Side-chain replacements in a minibinder against a DUF7674 protein

The target is a DUF7674 family protein from Burkholderia gladioli: MKVWRDFVDEFMRVDFLKSTINEFFDDWGEGGPMTVLFSSMGKRIVSQFNDCRDDDLILISNSIELAMIEGDAALKSLVATGILEAIYSKAHDDVLLWRRINGWLGQESRRYLVEWGGWAQQERD

The starting binder is: GMTPEEERIAEKQELIAALKEARRRLEELLRRRGEFDPEYVRKLGRALRKVEQLRDALEATRAVLADVPEELLAEVDEVLAEGQ

Co-folded model of the target and the binder:
């Protein structure tokens, strides 16, 4: 899974993400800013986290982590600045939810968020 | 390839440029209010959603969101309410 199109195809297997992806392309067409799509997916993951099936949560976390390990520069950037930053931004004020999401994320994903939000992360410790 | 920091900056710049273009489109649609266009409400709604989505993405990346005045968004909401 090295390019954003394969990543999006994998995410289509999760119903609430399929809806998000379909709505994005309906609004923007094929030329829309992909960071908007990835940010929207990150926000939906947070809002659905407590109601999400375990199999879907495993698929999502594995896809995100695999992209952070072996994705090309464009995919890594989209996952990091789109999905991961949106997850942090939406979840971090809910301490219990954030602990569960942070524990659910993979090692490379957590490493990115620590480096990105150092001052914000220090404030929560 | 670009460094992760260079990619992050480039994506913010792309989002800012897209927001400026989406704002211009929204302002154009507002100037055309009252013209006969059976798709006007749909076009205005889509333009508003694009602006809001771009603002949300920029906020998540901690970019400054000074490019879309709140008064413009309130005006669009008023026009959409009249079209329903």
């Amino acid at each position: 899974m090295k390019v954003w199109r394969d990543f999006v195809d994998e995410f289509m297997r999760v119903d609430f993400l399929k809806s998000t992806i379909n709505e994005f392309f309906d609004d923007w067409g094929e030329g829309g800013p992909m960071t908007v799509l990835f940010s929207s997916m990150g926000k939906r993951i947070v809002s659905q986290f407590n109601d999400c099936r375990d199999d879907d949560l495993i698929l999502i976390s594995n896809s995100i982590e695999l992209a952070m390990i072996e994705g090309d520069a464009a995919l890594k950037s989209l996952v990091a600045t789109g999905i991961l930053e949106a997850i942090y931004s939406k979840a971090h004020d809910d301490v219990l939810l954030w602990r569960r999401i942070n524990g659910w994320l993979g090692q490379e994903s957590r490493r990115y968020l620590v480096e990105w939000g150092g001052w914000a992360q220090q404030e929560r410790d | 390839g670009m460094t992760p920091e260079e990619e992050r900056i480039a994506e913010k710049q792309e989002l800012i440029a897209a927001l400026k273009e989406a704002r211009r489109r929204l302002e154009e649609l507002l100037r055309r209010r009252g013209e006969f266009d059976p798709e006007y409400v749909r076009k205005l709604g889509r333009a508003l959603r694009k602006v809001e989505q771009l603002r949300d993405a920029l906020e998540a990346t901690r970019a400054v969101l000074a490019d879309v005045p709140e008064e413009l968004l309130a005006e669009v909401d008023e026009v959409l309410a009249e079209g329903q």

All structures and changes in binding described here come from computation, not experiment.

1. The first mutant combines P4→I and E7→Y in the binder's first helix. P4 has no stable contact, while E7 lies against the target's A73 and S77. Predicted affinity comes out ahead of the starting design's, so this mutant becomes the template, the best design so far, on which further replacements are made. I4 reaches target K76 and S77, and Y7 adds A74 to the old contacts. Greater nonpolar coverage probably helps, though the two contributions cannot be separated.

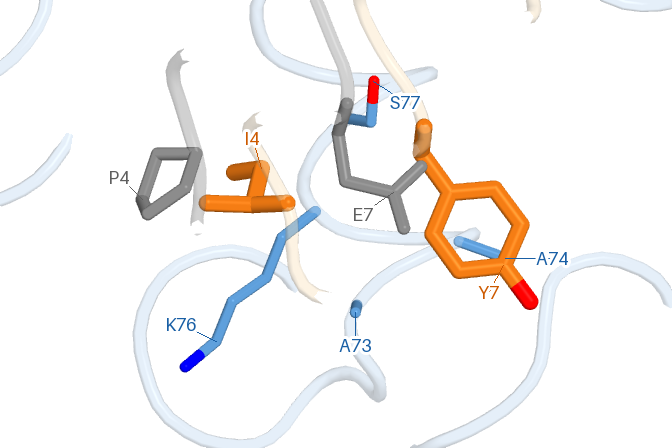
P4→I and E7→Y beside target A73, A74, K76 and S77, with old side chains gray, new ones orange and target residues blue. Dashes in these pictures mark polar contacts in a single prediction; the text follows the consensus of the predictions, so the two can differ.

2. R8→I in helix 1 comes with A60→G in a loop. R8 rests on target T81 and Y112, and A60 grazes S39, E85, A86 and S89. Carrying both, the binder is predicted to bind better, and it becomes the template. I8 keeps only T81, while G60 brushes E85, S89 and W116. Binder E14 now meets target P33, and binder R46 forms a salt bridge with D27. The gain could come from either replacement, perhaps through these more distant contacts.

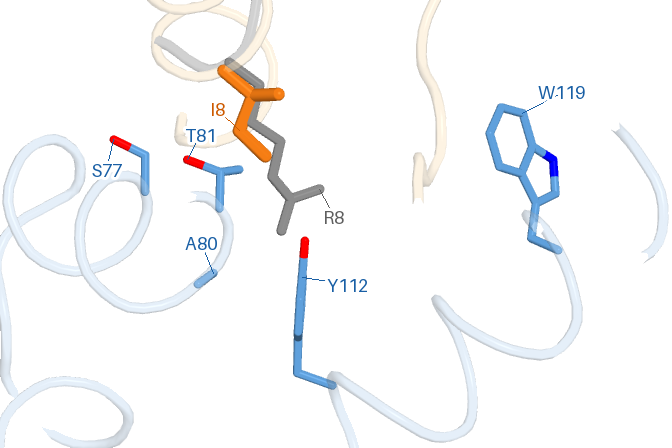
R8→I with target S77, A80, T81, Y112 and W119.

3. E14→V alters the helix 1 residue touching target P33, and L54→R alters the helix 2 residue against W28 and V36. This is likely a far poorer binder than the template, which stays. The model cannot place the mutant reliably, so its contacts are unknown. Putting a charge into a hydrophobic contact is a plausible cause, but E14→V may contribute.

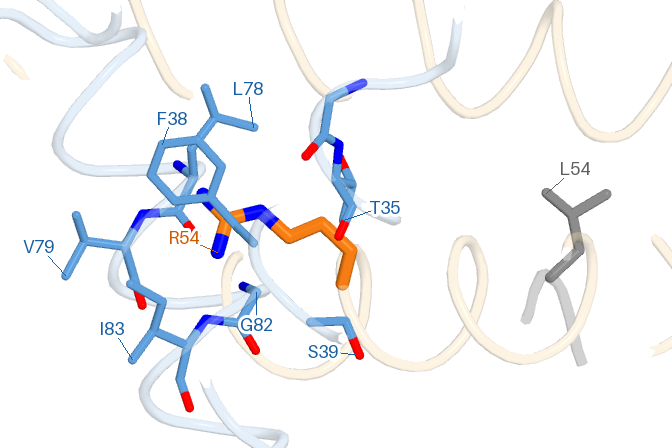
L54→R, overlaid on the template's pose, with target M34, T35, F38, S39, L78, V79, G82 and I83.

4. Y7→K replaces the ring covering target A73 and A74. Modelled binding is weaker, and the tyrosine stays. K7 touches only A73, and two other contacts disappear: binder I4 with target S77, and binder E14 with P33. A flexible, charged chain presumably covers two alanines less well than a flat ring does.

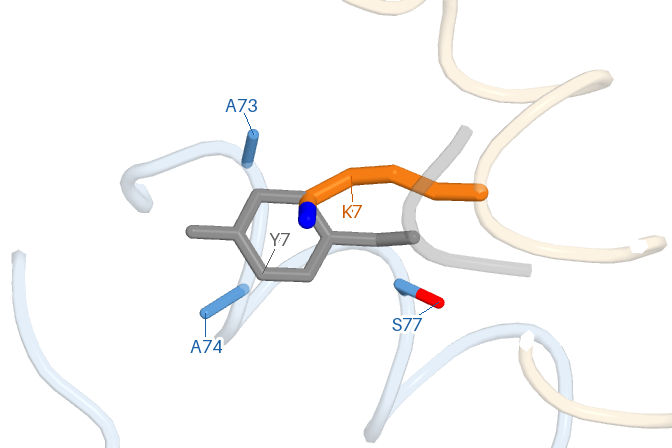
Y7→K with target A73, A74 and S77.

5. A57→G removes a helix 2 methyl group that only skims target V36 and S39. Computed affinity falls far behind the template's, and the alanine is kept. G57 makes no lasting contact, and binder L54 loses V36. Glycine may loosen the helix as well as leave a gap, which would explain so large an effect from so light a contact.

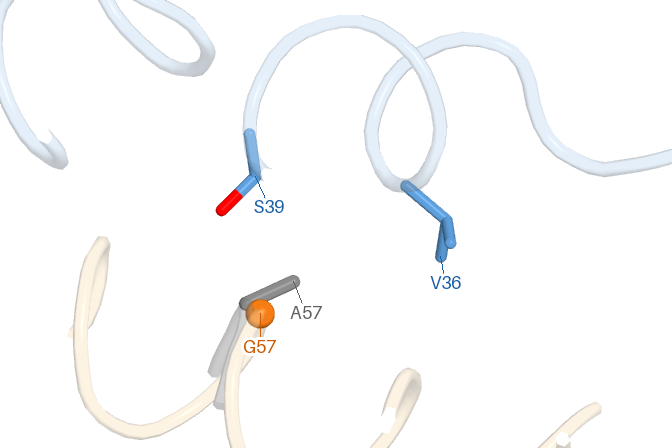
A57→G with target V36 and S39.

6. L15→V shortens a helix 1 side chain that spans target P33 and T35. The mutant is predicted to be impaired in binding and is set aside. V15 holds T35 but loses P33, and a new contact between binder E11 and target L78 does not compensate. Leucine's longer reach, and perhaps its better fit to a helix, seems useful here.

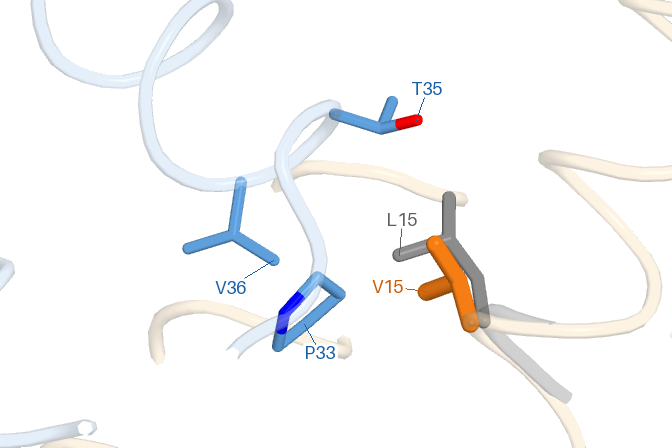
L15→V with target P33, T35 and V36.

7. E59→K reverses the charge of a binder loop residue that has no persistent contact with the target. The result is likely a better binder, and it becomes the template. K59 makes no persistent contact either, so contacts do not explain the gain. Longer-range attraction to this acidic target is one possibility.

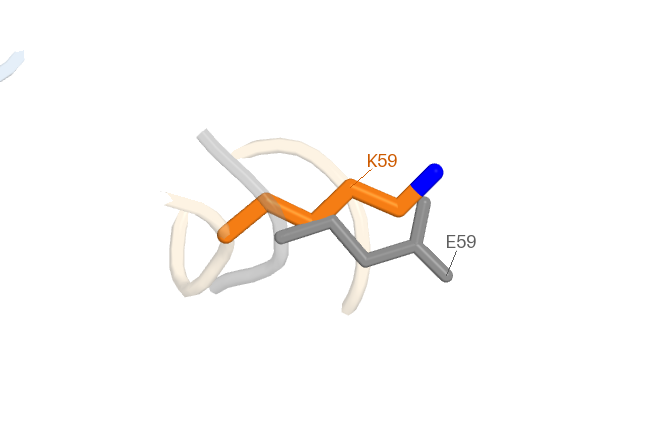
E59→K, with no target residue near enough to be drawn.

8. Q53→N in helix 2 is paired with A66→V in a loop. Q53 hydrogen-bonds to target W28 and leans on V36, while A66 has no regular partner. Predicted binding is about the same, and the template is unchanged. N53 bonds to target K43 instead, V66 grazes Y112, and binder R49 gains a salt bridge with E23. The new contacts may simply offset the lost ones.

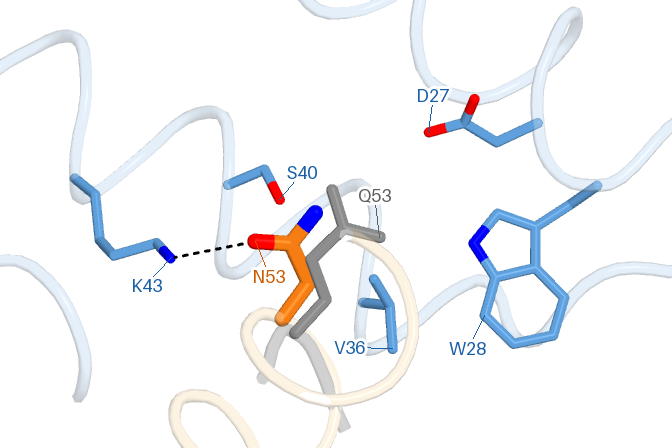
Q53→N with target D27, W28, V36, S40 and K43.

9. I4→E and Y7→E put acids where I4 touches target A73, K76 and S77, and Y7 covers A73 and A74. Set against the template, computed affinity comes out far behind, and neither is retained. E4 contacts only K76, forming a salt bridge, and E7 only A73. An exposed ion pair apparently cannot repay the lost nonpolar coverage.

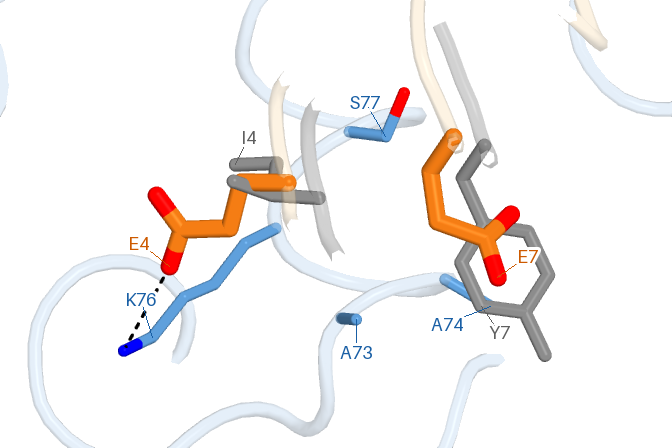
I4→E and Y7→E with target A73, A74, K76 and S77.

10. K50→N in helix 2 accompanies A63→L in a loop. K50 hydrogen-bonds to the backbone of target D27 and lies along W28, while A63 lightly touches Y112 and W116. With these, the binder is predicted to be severely impaired, and the template stands. N50 keeps W28 but not the hydrogen bond, and L63 has no stable contact. Binder R46 also loses its D27 salt bridge, and E14 loses P33. A weakened hold on D27 may matter, though neither replacement is tested alone.

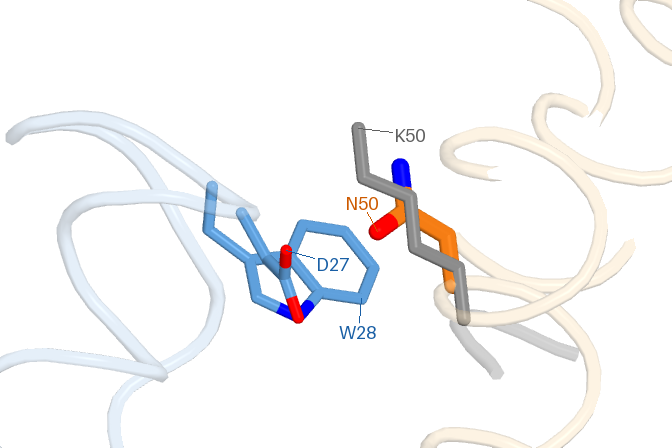
K50→N with target D27 and W28.

11. I4→L and Y7→E return to the pair of residues over target A73, A74, K76 and S77. This is likely a poorer binder than the template, and it is dropped. L4 keeps K76 and S77 but loses A73, E7 touches both alanines, and binder E14 leaves P33. The loss is smaller than in mutant 9, which differs only at position 4, so leucine appears to suit that site better than glutamate.

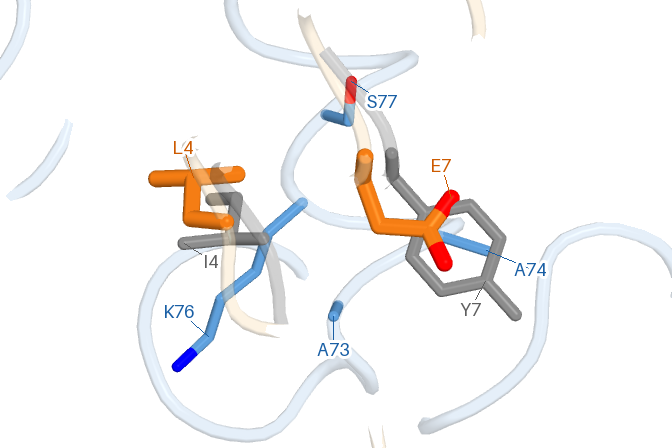
I4→L and Y7→E with target A73, A74, K76 and S77.

12. Y7→V replaces the ring on target A73 and A74, and V64→L enlarges a loop residue nestled against E115, W116 and W119. Modelled binding is weaker, so the template remains. V7 touches only S77, L64 touches only W116, and binder E14 loses P33. Both replacements remain hydrophobic, which suggests that shape matters at one or both sites.

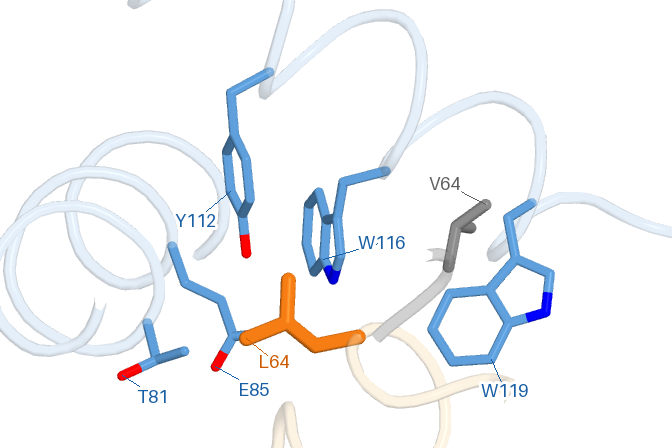
V64→L, with the template overlaid on the mutant's pose, and target T81, E85, Y112, W116 and W119.

13. E11→N changes the helix 1 residue that hydrogen-bonds to target S77 and T81. Predicted affinity comes out about even, and the template keeps its glutamate. N11 retains only the S77 bond. Neither the negative charge nor the bond to T81 seems essential.

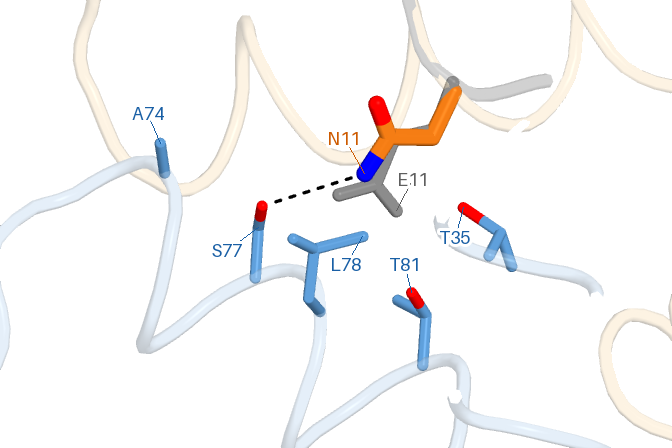
E11→N with target T35, A74, S77, L78 and T81.

14. I4→L, at the contact with target A73, K76 and S77, is joined by E14→W, at the contact with P33. The mutant is expected to be greatly impaired in binding and is not carried forward. L4 again loses A73, and W14 still touches P33. Binder E11, however, trades its hydrogen bonds with S77 and T81 for one with T35. The bulky indole may disturb the seating of helix 1, but its effect is not isolated.

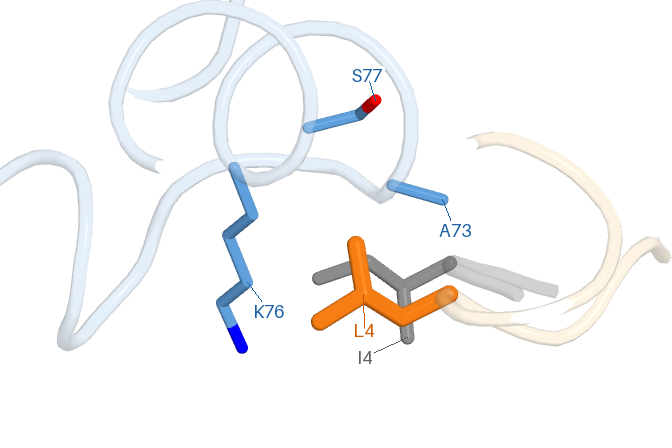
I4→L with target A73, K76 and S77.

15. E11→P replaces the hydrogen-bonding partner of target S77 and T81, while D56→E lengthens the helix 2 residue salt-bridged to K43. This is likely a much poorer binder, and the template stays. E56 preserves the bridge, but P11 only brushes T35, S77 and T81, and the binder shifts. Its I4 moves from target K76 to Y112 and W116, and its Y7 from the two alanines to K76. Proline within a helix is the natural suspect, although D56→E is not cleared.

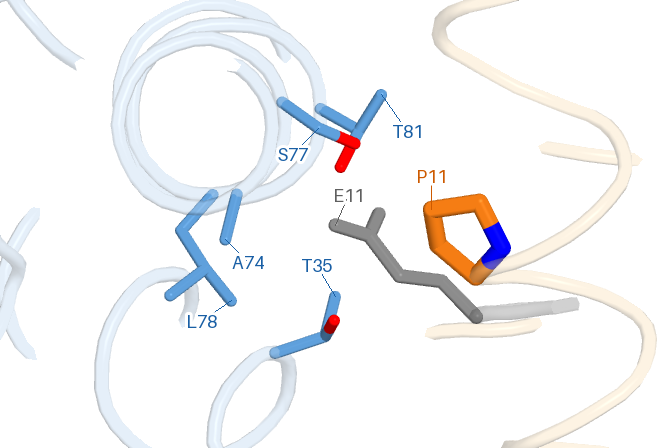
E11→P with target T35, A74, S77, L78 and T81.

16. E11→S and K50→R change the residues that hydrogen-bond to target S77 and T81 and to the D27 backbone, respectively. Computed binding is much weaker, and neither is adopted. R50 reproduces the lysine's contacts, but S11 bonds to T35 instead. Binder A66 gains target W119, while E14 loses P33 and R46 loses its D27 salt bridge. Serine may be too short to reach S77 as asparagine does, or arginine may unsettle nearby R46.

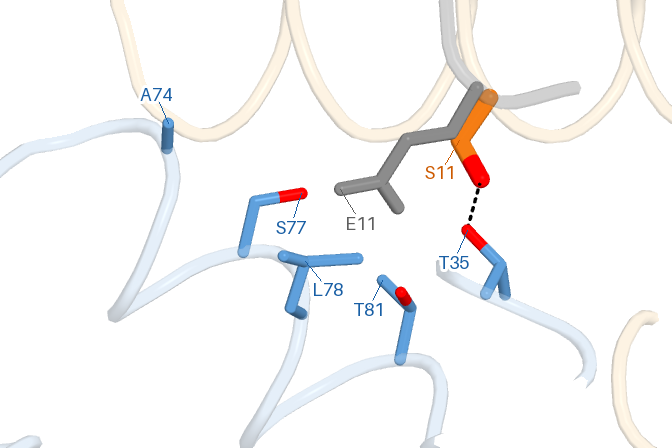
E11→S with target T35, A74, S77, L78 and T81.

The best design is mutant 7, which carries P4→I, E7→Y, R8→I, E59→K and A60→G. It has a confidently modelled interface and is predicted to bind far better than the starting design. Its sequence is: GMTIEEYIIAEKQELIAALKEARRRLEELLRRRGEFDPEYVRKLGRALRKVEQLRDALKGTRAVLADVPEELLAEVDEVLAEGQ

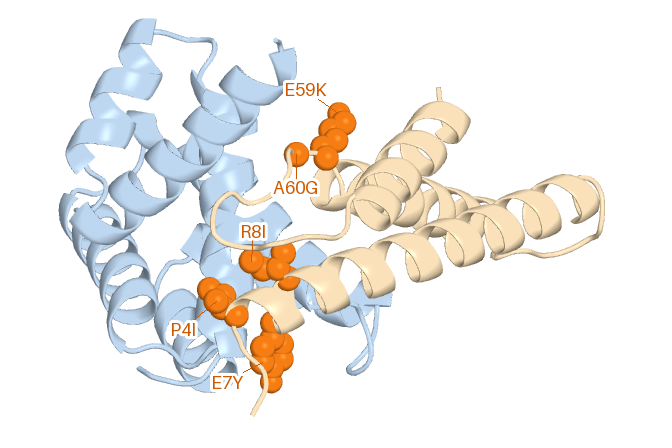
The final complex, with the target pale blue, the binder pale orange and side chains that differ from the start shown as orange spheres.

On the binder's first helix, the predictions favor nonpolar coverage: isoleucine at 4 and tyrosine at 7 over target A73, A74, K76 and S77, and leucine at 15 beside T35. I8 sits against T81, though its benefit is not isolated. Position 11 appears to need a polar side chain that reaches S77, and either glutamate or asparagine serves. Glutamate at 14, against P33, is best retained.

On the second helix, the favored design surrounds target D27 with R46, R49 and K50, sets Q53 and L54 against W28 and V36, pairs D56 with K43, and keeps alanine at 57. Position 53 tolerates asparagine, at least alongside V66. In the loop, the predictions favor lysine at 59 and keep V64 against target E115, W116 and W119, with L65 against Y112.

Single replacements argue against lysine at 7, valine at 15 and glycine at 57. Paired ones caution, less conclusively, against acids at 4 and 7, proline or serine at 11, arginine at 54, and changes at 14, 50 or 64.